Biochemist: The target is flavin reductase (NADPH)-like isoform X1 from Monomorium pharaonis, possibly just one domain of it. The site mixes greasy side chains, charged groups and strand backbone, so how does a 72-residue minibinder make up for the water it displaces?

The target sequence: MKRVVIFGSTGVIGLCSLRTAVEKSNFYYPVHFFKRSPTTRSDNLRGLEVRVLVRDKNKIPKDLIDKVEVVVGNVTNAEDVAKAVAGTDAVVVILGTGKDLSPTTVLSEGMQNIINAMKAHNVELVSVCLSGFLFYTLEETPAVCKDVTIEHQRMFDITKSSGLKSTKVQVHCYD

The starting binder: MIEIEEEENSITLTNPDTGLRLRLQNDPEHNIIILQPFPKDPDDPIAPFTEEDIRAFRKFFDEMFDLILERG

Structural biologist: It starts by pairing its fourth strand with a target strand and laying its helix against a target helix. All structures here are computed, and every verdict on binding is a prediction from a modelled interface. Swaps are always in the binder, and the residues they touch belong to the target.

Biochemist: Take F57→L and G72→L. F57, in the helix, rests on I13 and C16, while the terminal G72 grazes K2. Does binding get worse or better?

Structural biologist: Most likely neither, so the start remains the current lead. L57 loses I13, while L72 reaches K2, D89, A90 and L125. A loss and a gain may be cancelling.

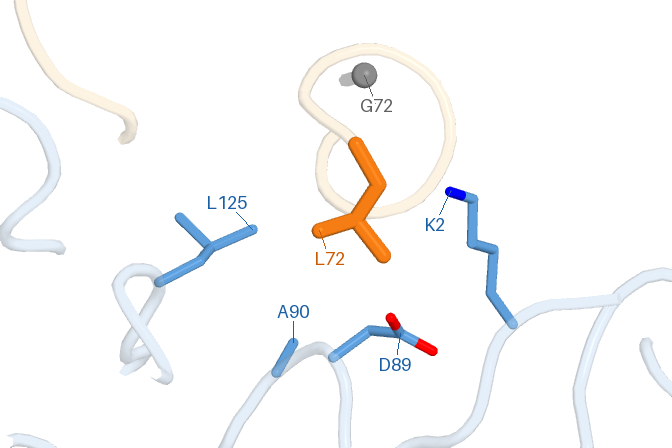
G72→L beside target K2, D89, A90 and L125, with the old side chain gray, the new one orange and target residues blue. These views use one predicted model apiece and draw its polar contacts as dashes; the text counts only contacts that most of the models share.

Biochemist: Strand residue Q36 lies against F135. Helix residue R58 touches C16 and R19, hydrogen-bonds to T20 and forms a salt bridge with E23. Is complex formation favoured by Q36→L with R58→L?

Structural biologist: Favoured, by prediction, and this becomes the current lead. L36 touches L130 as well as F135, while L58 keeps only C16. Extra buried nonpolar surface may outweigh polar bonds that compete with water, though neither swap can be credited alone.

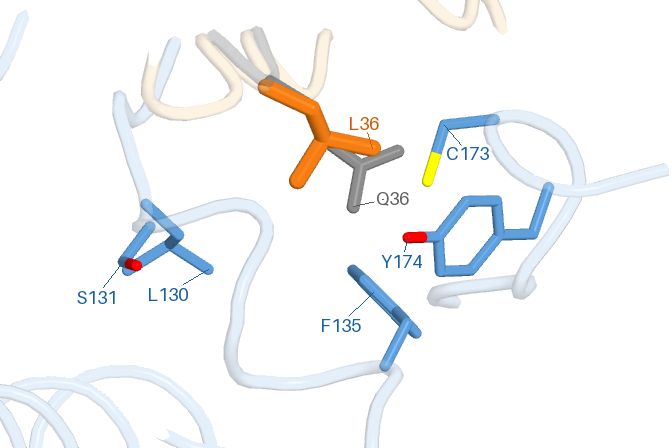
Q36→L with target L130, S131, F135, C173 and Y174.

Biochemist: Loop residue I46 brushes L101, and helix residue F61 sits among I13, C16, S17, T20 and I94. Is binding gained or reduced with I46→Q and F61→Y?

Structural biologist: Sharply reduced, in the prediction, with no reliable pose. Tyrosine's hydroxyl may be hard to accommodate in that enclosed spot.

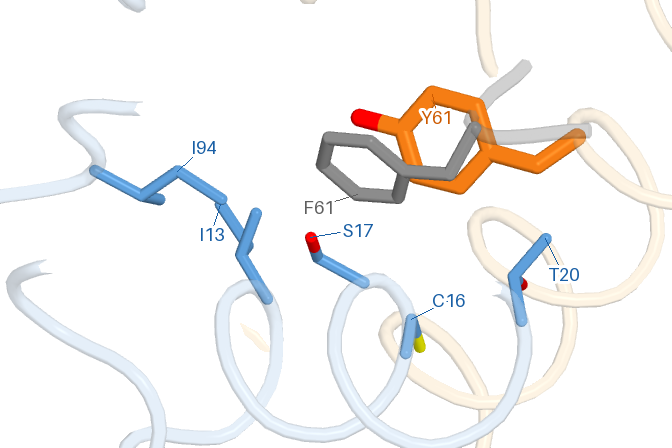
F61→Y laid onto the earlier design's pose, near target I13, C16, S17, T20 and I94.

Biochemist: Strand residue I32 barely reaches V126 and T159. F65, in the helix, contacts V4, S17, T20, A21, K24 and L48. Should I32→F with F65→H be avoided?

Structural biologist: Yes, predicted binding drops steeply, and the binder cannot be placed with confidence. Histidine may be too polar for this pocket, though the bulkier F32 could contribute.

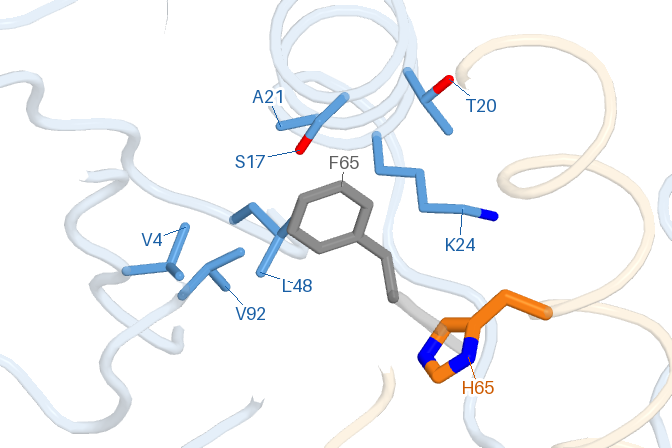
F65→H laid onto the earlier design's pose, near target V4, S17, T20, A21, K24, L48 and V92.

Biochemist: Would R21→T, P37→Q, F61→L and F65→Y make the binder better? R21, in the third strand, touches Y174, and P37 touches C129 and bonds to G132's backbone. Both phenylalanines face the target helix.

Structural biologist: Probably not; it looks far worse, with no trustworthy pose. Changing both rings may undo the helix packing, but four swaps blur the cause.

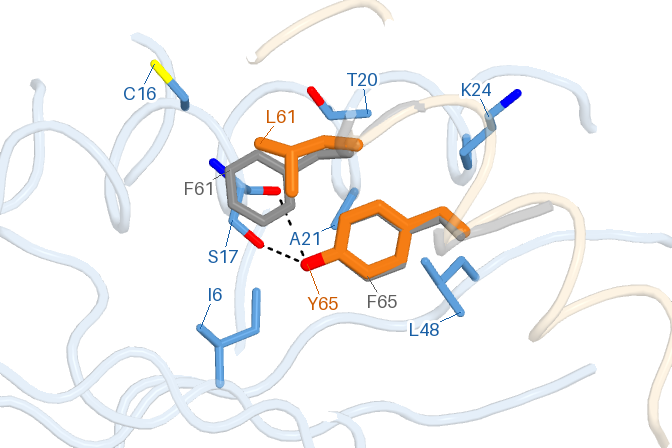
F65→Y and F61→L with target I6, C16, S17, T20, A21, K24 and L48.

Biochemist: Strand residue L35 pairs with the V128 and L130 backbone and touches C129. P37 bonds to G132, helix residue D62 forms a salt bridge with K24, and G72 grazes K2. Would L35→A, P37→V, D62→S and G72→L be a gain or a loss?

Structural biologist: A predicted gain, and all four enter the current lead. A35 keeps the same contacts, S62 hydrogen-bonds to K24, and L72 covers K2, D89, A90 and L125. V37 adds a backbone bond to L130, plausibly because valine has the amide hydrogen that proline lacks. The credit belongs to the set.

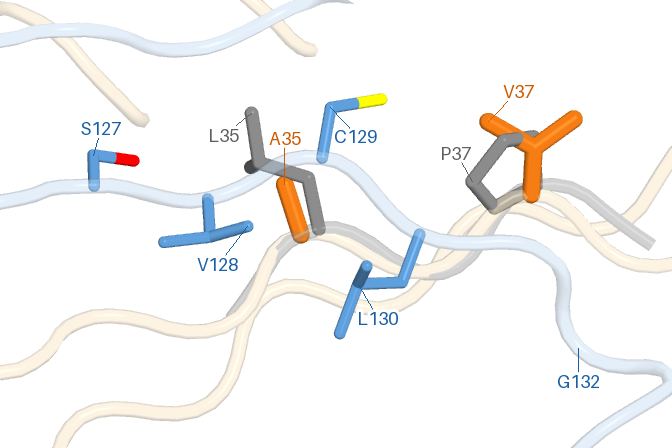
L35→A and P37→V with target S127, V128, C129, L130 and G132.

Biochemist: I46 brushes L101, while helix residue D66 forms a salt bridge with K24 and touches V31. Does binding get worse or better with I46→S and D66→L?

Structural biologist: Much worse, most likely, and no dependable pose emerges. Leucine removes the remaining salt bridge to K24, though I46 might also support its own loop.

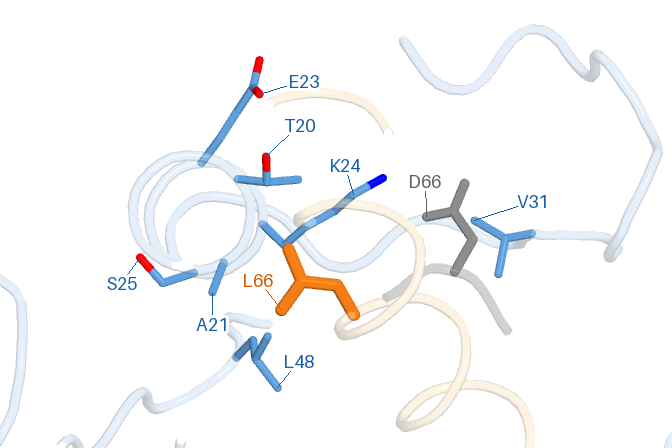
D66→L laid onto the earlier design's pose, near target T20, A21, E23, K24, S25, V31 and L48.

Biochemist: F61 fills its site by I13 and I94, and E70, late in the helix, skims V31. Is the complex favoured or disfavoured by F61→L with E70→I?

Structural biologist: Strongly disfavoured in the model. The binder shifts, neither new residue holds a steady contact, and its F49 and F57 lose contacts too. Leucine may not fill the ring's space.

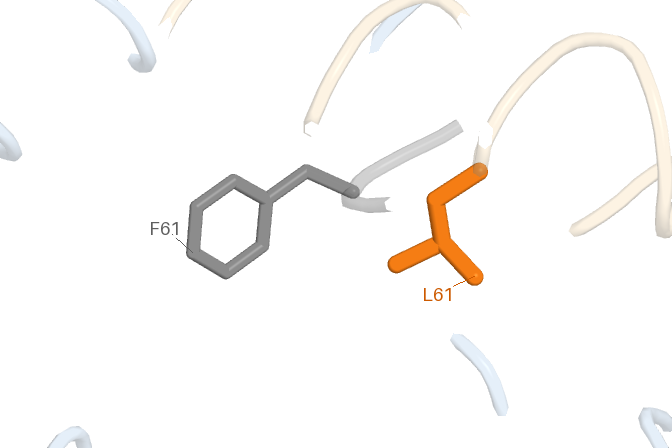
F61→L with the old binder laid onto the new pose, where no target residue is close enough to draw.

Biochemist: Loop residue N31 bonds to E124 and V126 and touches L125, K165 and S166. Strand residue F38 touches G132, F65 occupies its pocket, and helix residue L67 meets target F33. Is binding gained or reduced with N31→T, F38→L, F65→L and L67→Q?

Structural biologist: Greatly reduced, as modelled, and the pose shifts. T31 bonds to S166 instead, L38 touches F133, and Q67 has no stable partner. L65 loses S17, L48 and V92, suggesting an underfilled pocket.

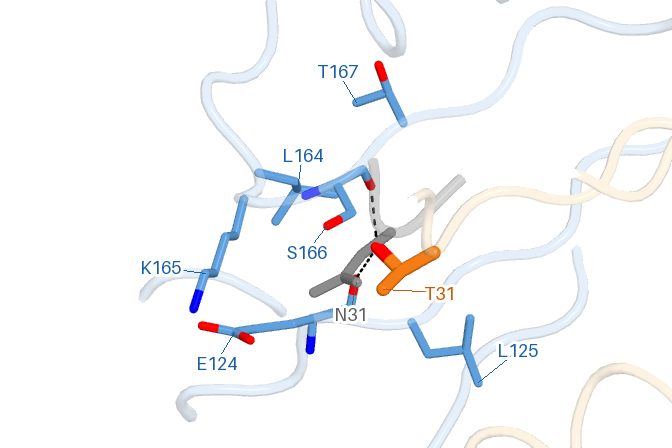
N31→T with target E124, L125, L164, K165, S166 and T167.

Biochemist: E6, in the first strand, touches target F34, and F57 rests on I13 and C16. Should E6→S with F57→K be avoided?

Structural biologist: Yes, expected binding drops. S6 makes no lasting contact, K57 keeps only C16, and the binder's F49 and I54 lose I13 and C16 respectively. A charge probably suits this greasy patch poorly.

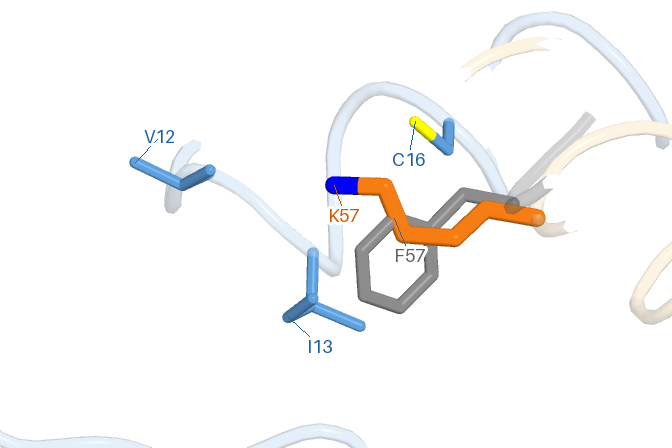
F57→K with target V12, I13 and C16.

Biochemist: A35 pairs with the target strand beside C129, and helix residue E63 grazes target F34. Would A35→L and E63→I improve the binder?

Structural biologist: Probably not; it looks unchanged, so the current lead stands. I63 picks up target F33, and L35 repeats alanine's contacts, suggesting that backbone matters more than side-chain size there.

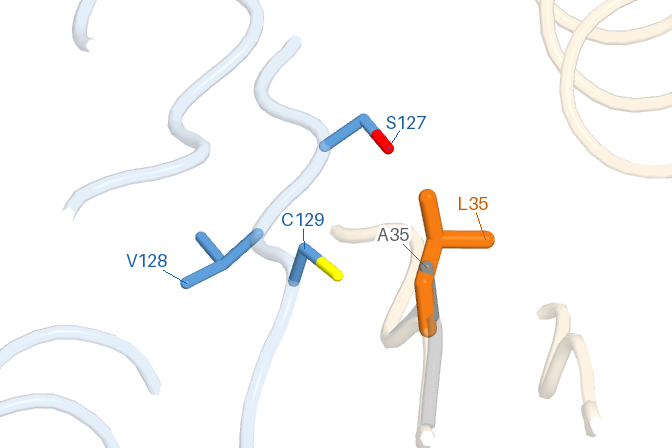
A35→L with target S127, V128 and C129.

Biochemist: Loop residue E8 and E63 both skim target F34, F65 fills its pocket, and L72 covers the patch around A90. Would E8→Q, E63→D, F65→W and L72→F be a gain or a loss?

Structural biologist: A large predicted loss, with a different pose. W65 lies against target H32 and F33, and the other three have no steady partners. Tryptophan may be too big for the original pocket.

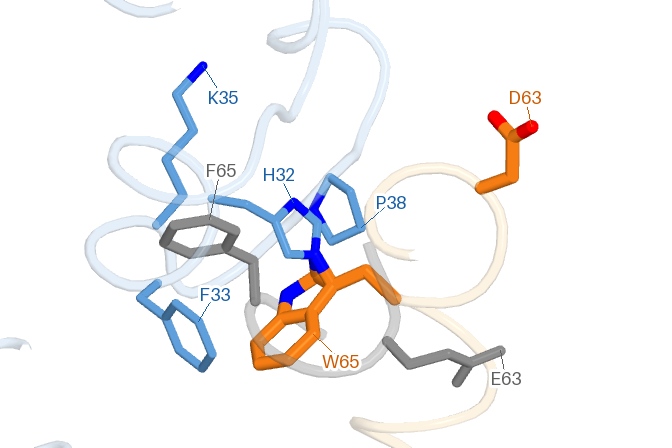
F65→W and E63→D near target H32, F33, K35 and P38, with the old binder laid onto the new pose.

Biochemist: In the current lead, I32 rests on V126 and T159, and F57 on I13 and C16. Is binding worse or better with I32→G and F57→Y?

Structural biologist: Worse, most likely. Y57 keeps both contacts, but G32 only grazes V126 and T167, and the binder's N31 loses L125 and S166. Glycine may loosen that end of the strand.

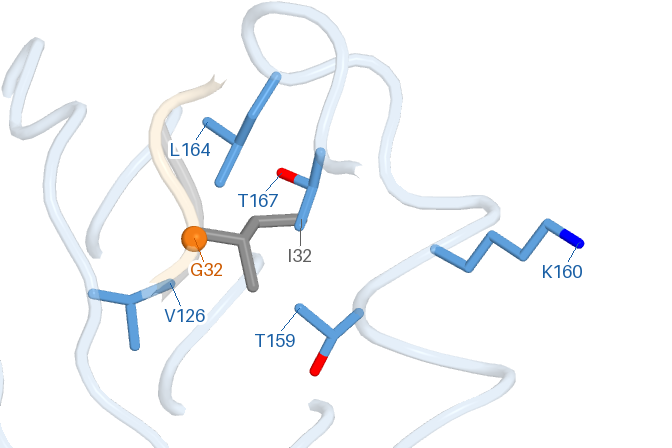
I32→G with target V126, T159, K160, L164 and T167.

Biochemist: E6 touches target F34, and loop residue P45 touches C145. Is complex formation favoured by E6→R with P45→I?

Structural biologist: It is predicted to be unaffected, so neither swap is kept. R6 loses its contact, while I45 adds F133. Both positions seem fairly tolerant.

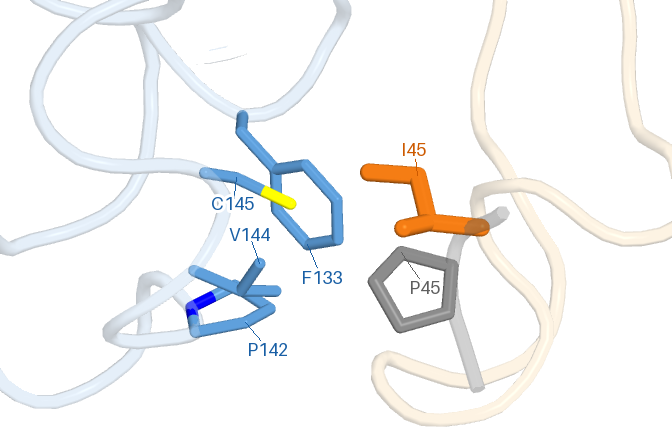
P45→I with target F133, P142, V144 and C145.

Biochemist: E8 skims target F33 and F34, loop residue E29 grazes S166, F61 fills its site, and helix residue L69 touches K2. Is binding gained or reduced with E8→D, E29→K, F61→H and L69→F?

Structural biologist: Reduced, by prediction. D8 has no steady contact, K29's backbone bonds to S166, and F69 moves to L48. H61 keeps C16, S17 and T20 but loses I13 and I94, perhaps because a smaller, polar ring serves those isoleucines poorly.

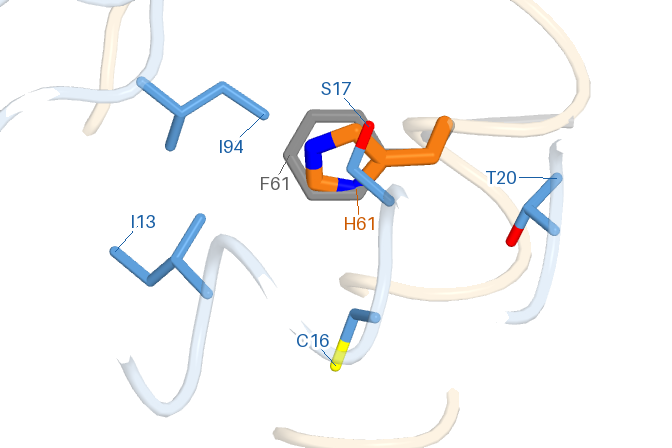
F61→H with target I13, C16, S17, T20 and I94.

Biochemist: Should N26→Y, P39→Q, F61→D and L72→F be avoided? Strand residue N26 touches target F33, loop residue P39 touches F133, F61 meets the target helix, and L72 lies by A90.

Structural biologist: Yes, computed binding falls heavily, leaving no credible pose. Burying aspartate beside isoleucines is a likely cost, though the other swaps may add to it.

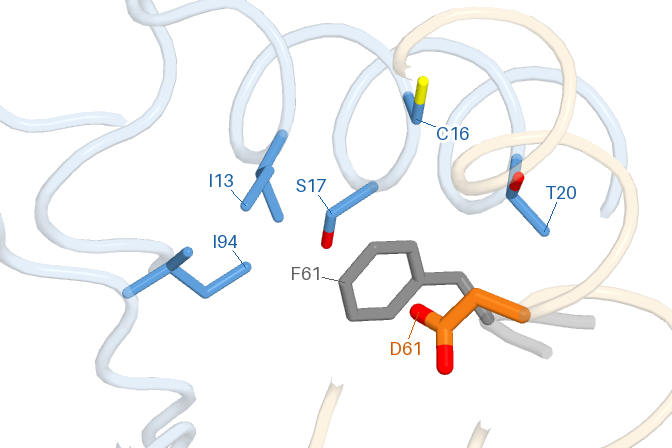
F61→D laid onto the earlier design's pose, near target I13, C16, S17, T20 and I94.

Biochemist: In the loops, P28 brushes S166 and F49 rests on V12 and I13. Would P28→I and F49→Y make the binder better?

Structural biologist: Probably not; it looks about the same, and neither is kept. I28 has no steady contact, while Y49 retains both partners, presumably with room for its hydroxyl.

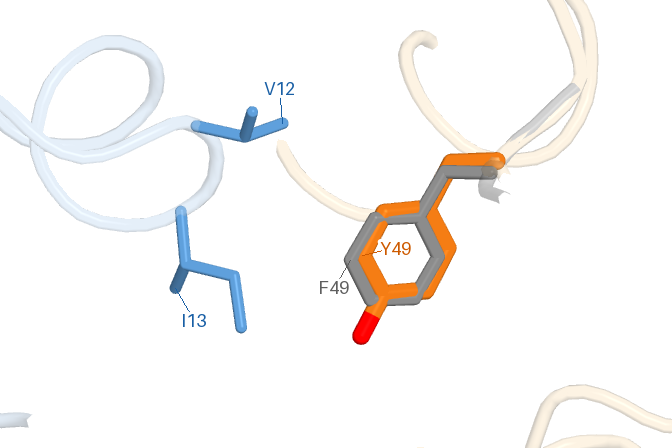
F49→Y with target V12 and I13.

Biochemist: V37 pairs with L130 and G132, P39 touches F133, F65 fills its pocket, and L67 meets target F33. Would V37→L, P39→Y, F65→N and L67→I be a gain or a loss?

Structural biologist: A severe loss is predicted, with no convincing pose. Small, polar asparagine probably cannot replace the ring, although it is not tested alone.

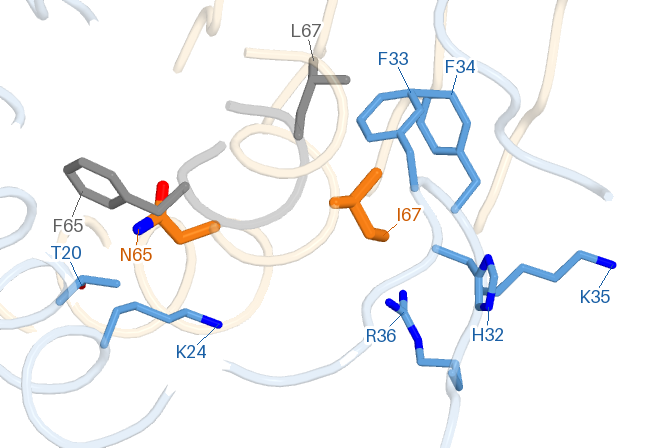
F65→N and L67→I laid onto the earlier design's pose, near target T20, K24, H32, F33, F34, K35 and R36.

Biochemist: Which design is best overall?

Structural biologist: The one carrying L35→A, Q36→L, P37→V, R58→L, D62→S and G72→L. Its modelled interface is confident, and it is predicted to bind far better than the start.

Its sequence: MIEIEEEENSITLTNPDTGLRLRLQNDPEHNIIIALVFPKDPDDPIAPFTEEDIRAFLKFFSEMFDLILERL

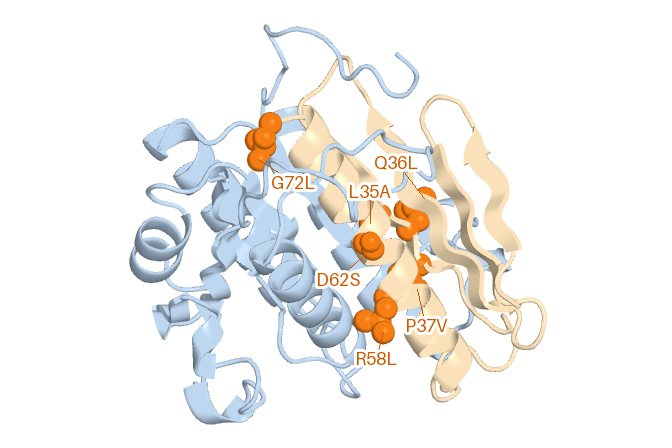
The whole final complex, with the target pale blue, the binder pale orange and side chains that differ from the start as orange spheres.

Biochemist: So what does this target want?

Structural biologist: The predictions favour a binder strand whose backbone at 33, 35 and 37 pairs with target V126, V128, L130 and G132. The best design has valine at 37, isoleucine at 32 and leucine at 36 against L130 and F135, while 35 accepts alanine or leucine.

On the binder helix, they favour phenylalanine at 61 and 65. Every design replacing either fares worse, whether the newcomer is smaller, larger or more polar, though other swaps always come along. Nonpolar residues at 49, 54, 57 and 58 cover target V12, I13 and C16, with tyrosine tolerated at 49. S62 and D66 give target K24 polar partners, and L72 covers the patch by A90 and L125.

The predictions argue against charge at 57 or 61, glycine at 32 and losing the acid at 66, with the same caution that each comes paired with other swaps.